Interviewer: A tyrosine sits on a strand in the binding site of our target, a PBECR4 domain-containing protein from Fusobacterium.

The target's sequence: MSYKIQETFEWFEQFNKIDIKIKGETKEFNIELENKNLPHLLGLQYINSTKNDVVMLKGRRLYNYIKFNKLSDEEILEKIKNNSPSMEESVKSRIETFQEFMENIEKSYILEKTYLNTTIKSNYLIVQSKGEEFLHLGVKQNQIASFDIIPKKDSWLETYFSRDDIKYF

The starting minibinder: MSPPRLIRPPPEDLRIPSSISRAELGRRYRLRGWYRVVDEDGTRYIVEAWKDRETREAKLFVRRER

This is the structural model for those sequences.
Amino acid sequence: MSYKIQETFEWFEQFNKIDIKIKGETKEFNIELENKNLPHLLGLQYINSTKNDVVMLKGRRLYNYIKFNKLSDEEILEKIKNNSPSMEESVKSRIETFQEFMENIEKSYILEKTYLNTTIKSNYLIVQSKGEEFLHLGVKQNQIASFDIIPKKDSWLETYFSRDDIKYF
Amino acid sequence: MSPPRLIRPPPEDLRIPSSISRAELGRRYRLRGWYRVVDEDGTRYIVEAWKDRETREAKLFVRRER
Repeated sequence: MSYKIQETFEWFEQFNKIDIKIKGETKEFNIELENKNLPHLLGLQYINSTKNDVVMLKGRRLYNYIKFNKLSDEEILEKIKNNSPSMEESVKSRIETFQEFMENIEKSYILEKTYLNTTIKSNYLIVQSKGEEFLHLGVKQNQIASFDIIPKKDSWLETYFSRDDIKYF
Repeated sequence: MSPPRLIRPPPEDLRIPSSISRAELGRRYRLRGWYRVVDEDGTRYIVEAWKDRETREAKLFVRRER
């Protein structure tokens, strides 16, 4: 049994409620990390059955469910295969790459989107390559109008995914 | 539509050297896509996504537009 998801949870817990700063040349992103946000970044919401789950497991409840039951990678991926099979490979990729991606965040390529009508709601993309894929971390940043205030938290990690192209910019 | 704005350029280890010829680039790599970006100074670039035919690694080739 493999426990990469559990190891990733344990690693991420050290940052719970801690602000991180990601710097570009002309912008910086101040992000408060919370444990409840990790399952979505890894695609773990795809364990949910679309047929029978009136209260979908998400956020803190999904986090606690996975952690408290000490689910293995195989157990989680089997649930995904049964309930959202088209997402299985994407989730595998996210699980395998997320920790290293975050540990190397300062070596990332960063873009600001200019499209209004995209399927990706983040206004910034942080990009790395690994193997055959480009790994994408979607970040949303709100506009701050006041020059007298240095915000503590202005950005959110919204989504994490891989693609073999970058054409949708 | 305005091109995306460059916030932080790709590091060297993600890039194919700019000295490579177009013929060699096409021979060694397969084009996956490309897009325009604009840096802070208004300089325009084309960022091309390529896959190494041998290693399968995804790399970027950055060239100035015009």

How do they meet?

Designer: The binder's first strand pairs with target I110 and E112, while other binder residues cover that tyrosine, Y109, and target F134 and I166. All structures and outcomes here are computed predictions, with no binding measurements behind them.

Interviewer: The first mutant changes the binder's P to A at position 4, R to Q at 8 and P to S at 10. What happens?

Designer: It is a far poorer predicted binder, with no reliable placement. Originally, P4 touches target F169, P10 touches Y109, and R8 salt-bridges E106 while hydrogen-bonding to the target backbone. Any of these could matter.

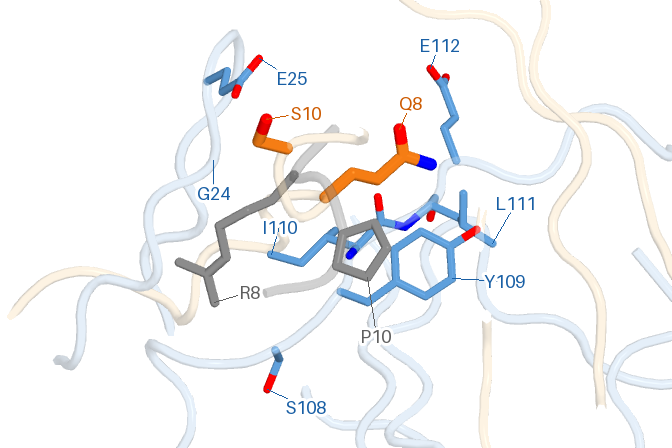
R to Q at 8 and P to S at 10, overlaid on the earlier pose, with old side chains gray, new ones orange and target residues, including Y109 and I110, blue. The close-ups each come from a single predicted structure, whose polar contacts are dashed; the text goes by what most predictions agree on, which may be fewer bonds.

Interviewer: What about R to F at position 8, A to V at 49 and A to L at 58?

Designer: That is predicted to destabilize the complex greatly, leaving its geometry uncertain. Phenylalanine cannot supply arginine's side-chain hydrogen bonds, though the alanines, both against target F134, change too.

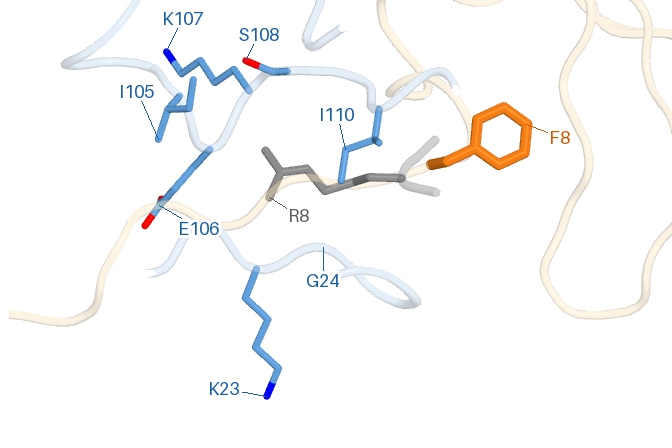
R to F at 8, near target K23, E106 and S108.

Interviewer: And P to L at position 3 with I to V at 7?

Designer: Predicted binding is about unchanged, so the starting design stays. Valine keeps the backbone bonds to target E25 and I110 but loses packing on L111. Binder L3 gains a backbone bond to T114.

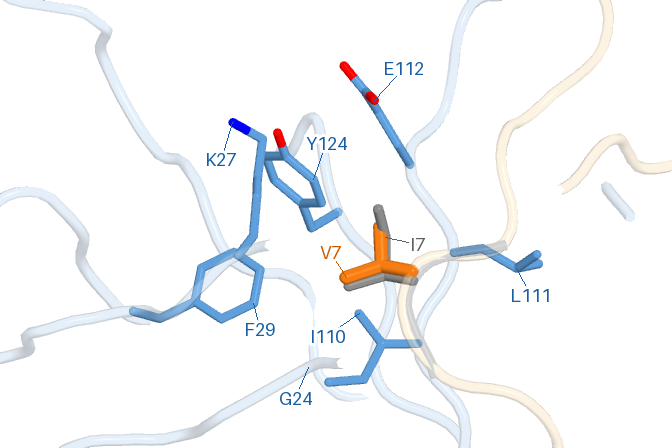
I to V at 7, near target I110, L111 and Y124.

Interviewer: Suppose R to F at position 8 comes with A to V at 58.

Designer: The modelled interaction gets much weaker, and no dependable pose emerges. Losing arginine's bonds around target E106 is again a plausible cause, but that swap isn't isolated.

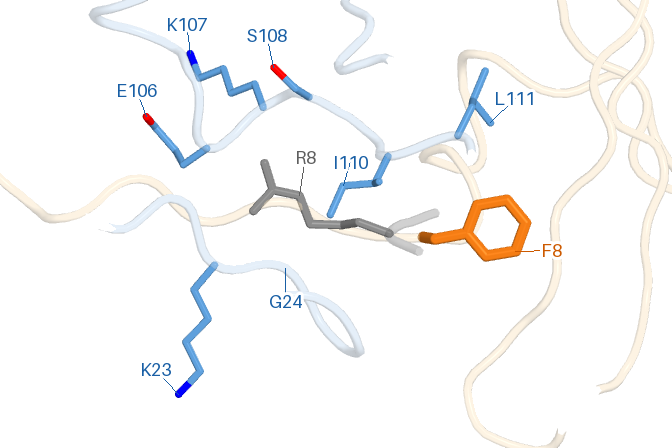
R to F at 8, beside target E106, S108 and I110.

Interviewer: How about P to D at position 11 and K to N at 51?

Designer: The pair is computed to be highly unfavorable. P11 normally rests on target K107, and K51 on E132. Loop rigidity or a positive charge near that glutamate may be missed, but the new contacts are too uncertain to say.

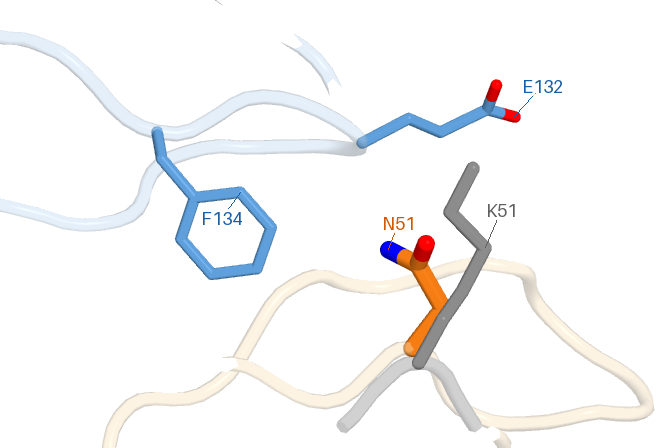
K to N at 51, with target E132 and F134.

Interviewer: I to N at position 7, plus V to M at 37?

Designer: This is a poorer predicted binder, without a settled pose. I7 lies against target I110, L111 and Y124, a greasy patch that probably suits polar asparagine badly. Binder V37 only grazes the target.

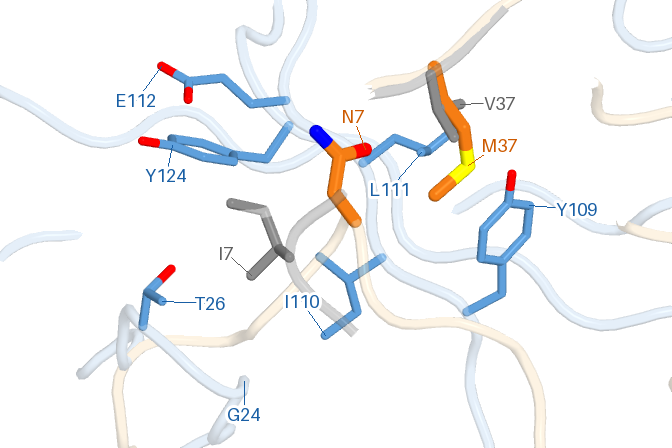
I to N at 7 and V to M at 37, overlaid on the earlier pose near target Y109, I110 and Y124.

Interviewer: Then M to K at position 1, I to L at 7 and V to F at 37?

Designer: These are predicted to destabilize the complex severely. M1 originally touches target Y115, leucine branches differently from isoleucine, and phenylalanine adds bulk near target Y109. Without a trustworthy structure, the cause stays open.

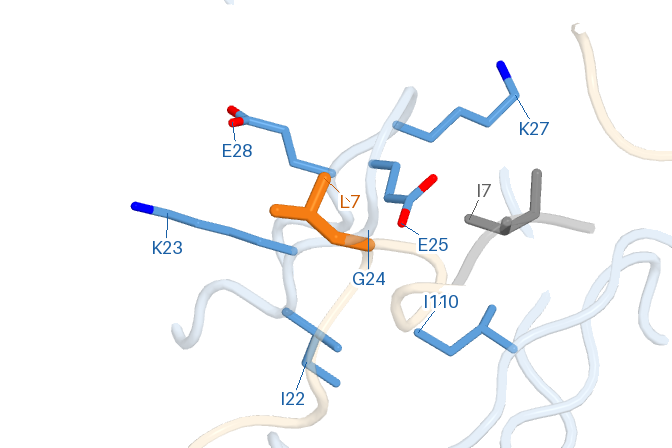
I to L at 7, overlaid on the earlier pose near target G24, E25 and I110.

Interviewer: What does I to V at position 7 do alongside P to I at 10?

Designer: The modelled interaction gets stronger, making this the best design so far. V7 retains the strand pairing, I10 takes proline's place on target Y109, and binder R8 and P11 now reach that ring as Y35 leaves it. This repacking may explain the gain, though neither swap is tested alone.

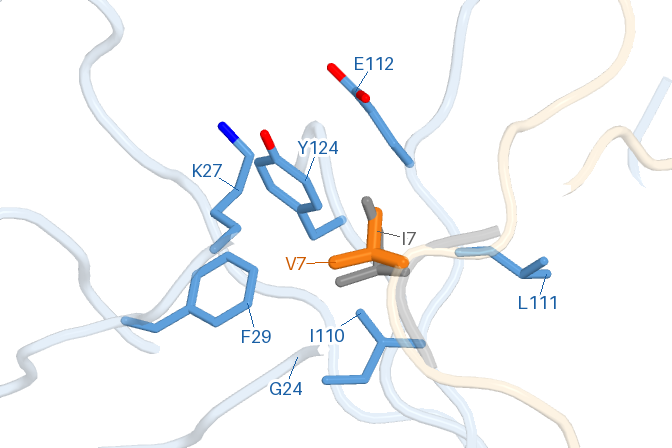
I to V at 7, among target K27, I110 and Y124.

Interviewer: Building on that, A to V at position 49 and A to L at 58?

Designer: They are computed to be roughly neutral and aren't kept. Both still touch target F134; V49 loses I166 and L58 adds E133. This tolerance suggests that phenylalanine at binder position 8 is the problem in the earlier mutant sharing these swaps.

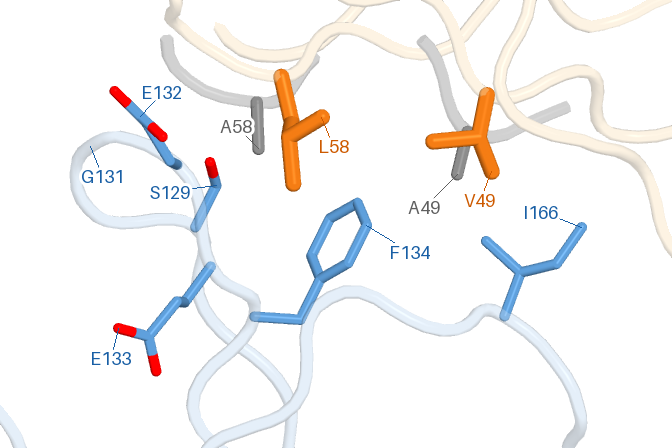
A to V at 49 and A to L at 58, around target E133, F134 and I166.

Interviewer: R to V at position 5 with A to K at 49?

Designer: That gives a much poorer predicted binder. V5 keeps the backbone bond to target E112 but loses the salt bridge. K49 trades packing on target I166 for a bond to the D164 backbone, and the binder shifts, perhaps to accommodate the long, charged side chain.

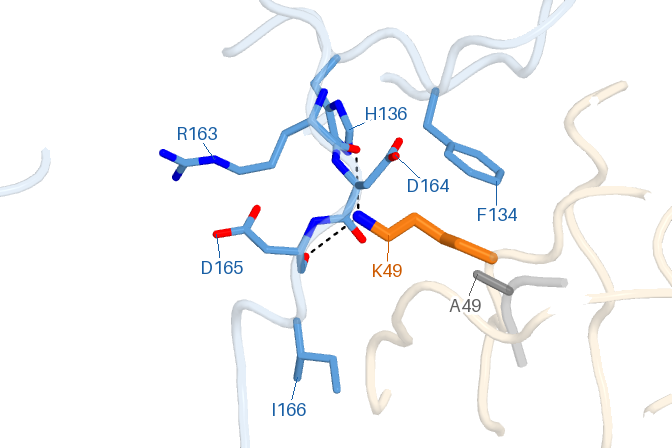
A to K at 49, near target F134, D164 and I166.

Interviewer: And P to F at position 3 with L to M at 60?

Designer: The modelled interaction weakens. Position 3 loses the backbone bond it now makes to target T114. M60 touches target Y109 and F134 just as leucine does, so its contacts offer no explanation.

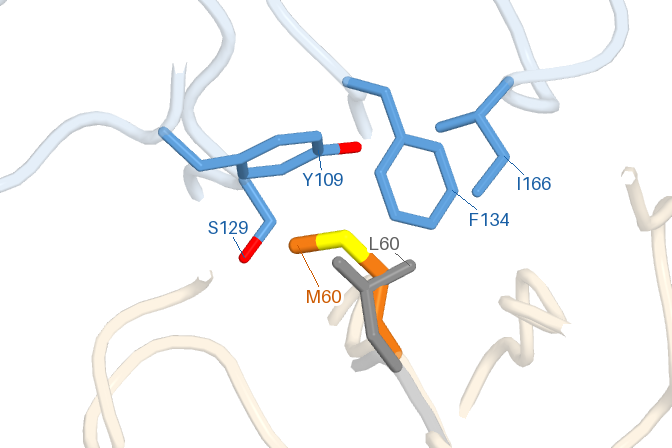
L to M at 60, with target Y109 and F134.

Interviewer: What of A to V at position 49 and L to Q at 60?

Designer: They are computed to be very unfavorable, with no clear docking arrangement. Since V49 is tolerated in another mutant, I suspect glutamine, which puts a polar amide where leucine meets the rings of target Y109 and F134.

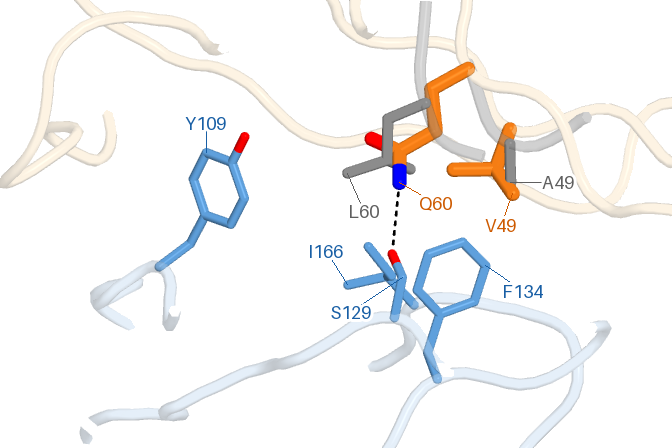
L to Q at 60 and A to V at 49, near target Y109, F134 and I166.

Interviewer: How do R to K at position 8 and Y to I at 35 fare?

Designer: They are predicted to stabilize the complex, and both carry forward. Lysine stays positive and hydrogen-bonds to the backbone of target E106 and S108. I35 keeps target I166 and Y168 while giving up L111. Smaller side chains may fit more comfortably, but the credit can't be divided.

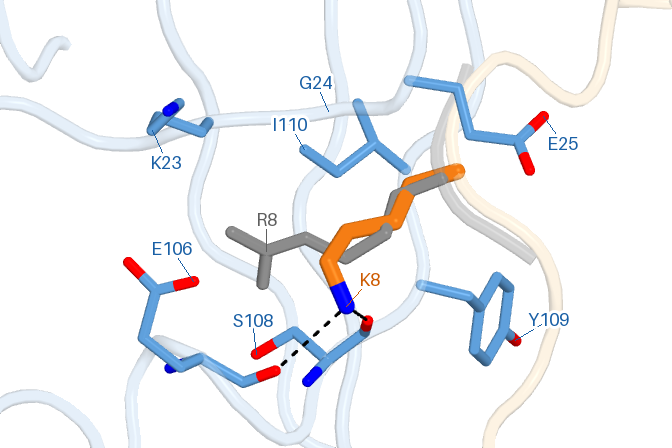
R to K at 8, beside target E106, S108 and Y109.

Interviewer: Take K to R at position 8, I to F at 35 and K to R at 51.

Designer: The result is a poorer predicted binder than the best design so far. R8 salt-bridges target E106 and F35 reaches L111, so added contacts guarantee nothing. The cost may lie with R51 slipping off target E132, or binder L6 leaving L111.

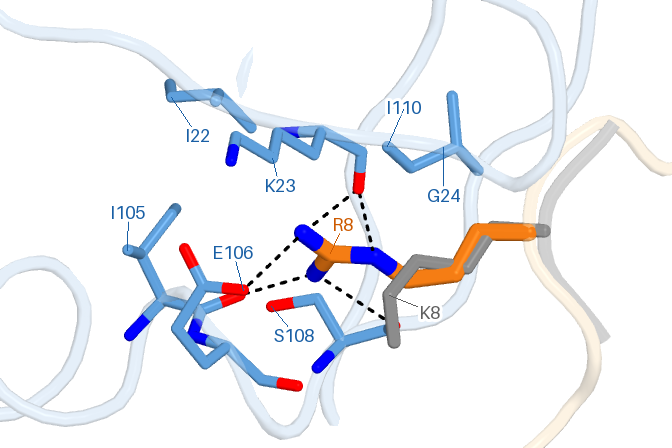
K to R at 8, near target K23, I105 and E106.

Interviewer: P to Q at position 11, R to K at 32 and W to M at 34?

Designer: The modelled interaction becomes far weaker. K32 preserves the salt bridge to target D164, and position 34 remains peripheral. Q11, however, loses proline's packing across target K107, S108 and Y109, making it the likeliest cause.

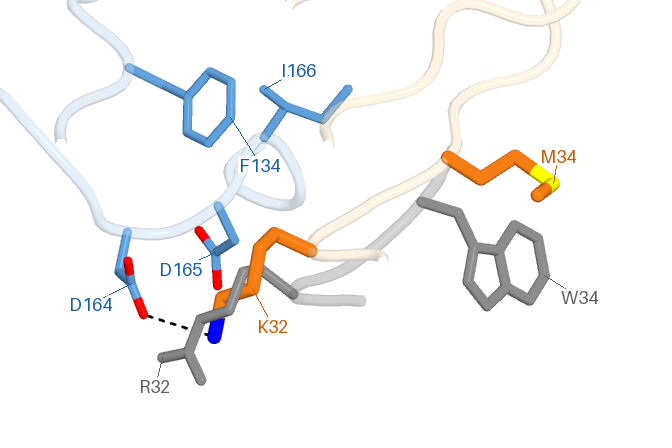
R to K at 32 and W to M at 34, near target D164, D165 and I166.

Interviewer: What about P to D at position 3, S to D at 19 and Y to K at 45?

Designer: The set is computed to be favorable and joins the best design so far. D3 keeps the backbone bond to target T114, while positions 19 and 45 make no consistent target contact. Binder V7 picks up target K27 and binder E40 picks up E25, but the contacts don't clearly explain the gain.

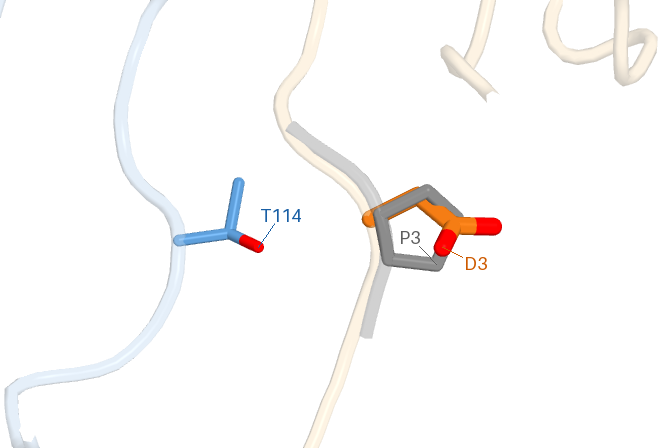
P to D at 3, beside target T114.

Interviewer: L to M at positions 6 and 14, with K to R at 59?

Designer: They are predicted to destabilize the complex sharply, and the pose becomes unreliable. L6 sits on target Y109 and L111, whereas the other two only skim the surface. Flexible methionine may fill that spot less well.

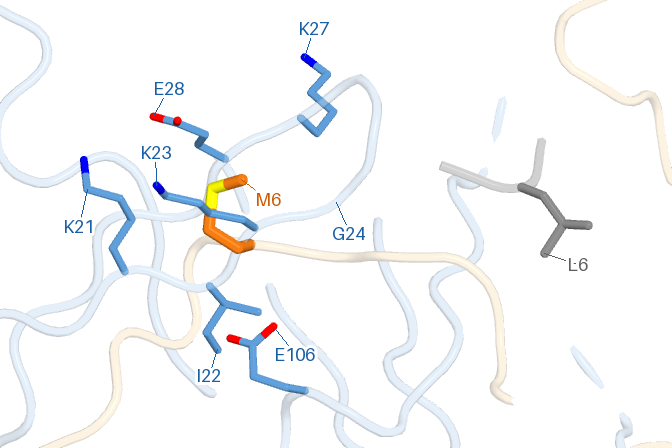
L to M at 6, overlaid on the earlier pose, with target K23, G24 and E106.

Interviewer: And I to L at position 35 with K to I at 59?

Designer: This mutant is a far poorer predicted binder, with no convincing placement. I35 rests on target I166, and its branching suits a strand, which leucine may match less well. Yet K59, though it only brushes target F134, changes in the previous mutant too and could matter.

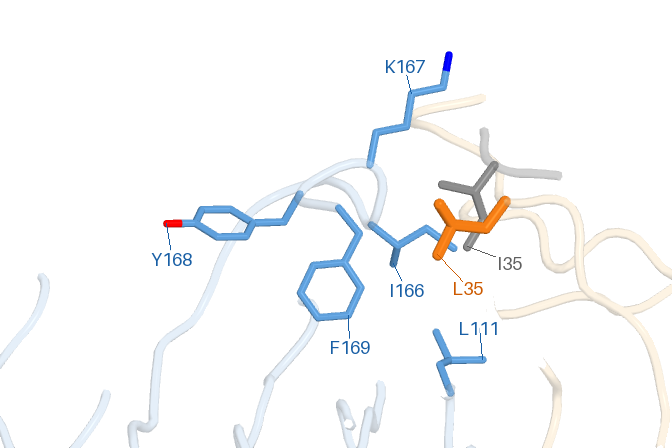
I to L at 35, near target L111, I166 and Y168.

Interviewer: Which design comes out best overall?

Designer: The one carrying D3, V7, K8, I10, D19, I35 and K45. It is a far better predicted binder than the start, with a confidently modelled interface.

Its sequence: MSDPRLVKPIPEDLRIPSDISRAELGRRYRLRGWIRVVDEDGTRKIVEAWKDRETREAKLFVRRER

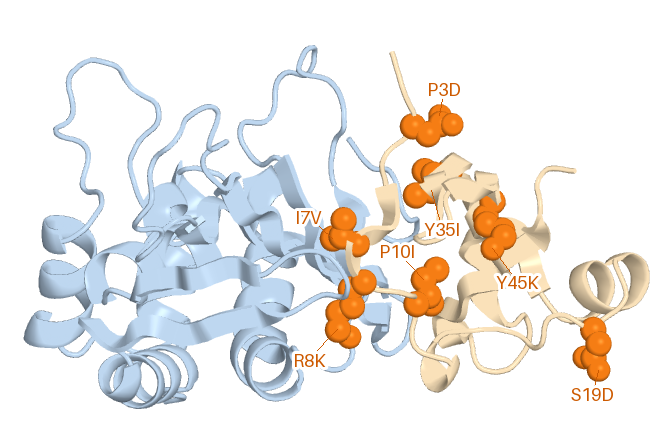
The final complex, with the target pale blue, the binder pale orange and side chains that differ from the start as orange spheres.

Interviewer: So what does this target want from a binder?

Designer: The predictions favor a strand paired with target I110 and E112. Along it, binder R5 makes a salt bridge, positions 6 and 7 supply branched hydrophobic side chains, and lysine at 8 donates hydrogen bonds to the target backbone. Nonpolar binder L6, I10, P11 and L60 surround target Y109, while binder I35, A49 and A58 cover the target's F134 and I166 patch. Positive side chains at binder 32, 51 and 56 meet target D164 and E132.

Because the swaps come in groups, the warnings are inferences: avoid uncharged residues at 8, polar ones at 7, 11 or 60, and lysine at 49.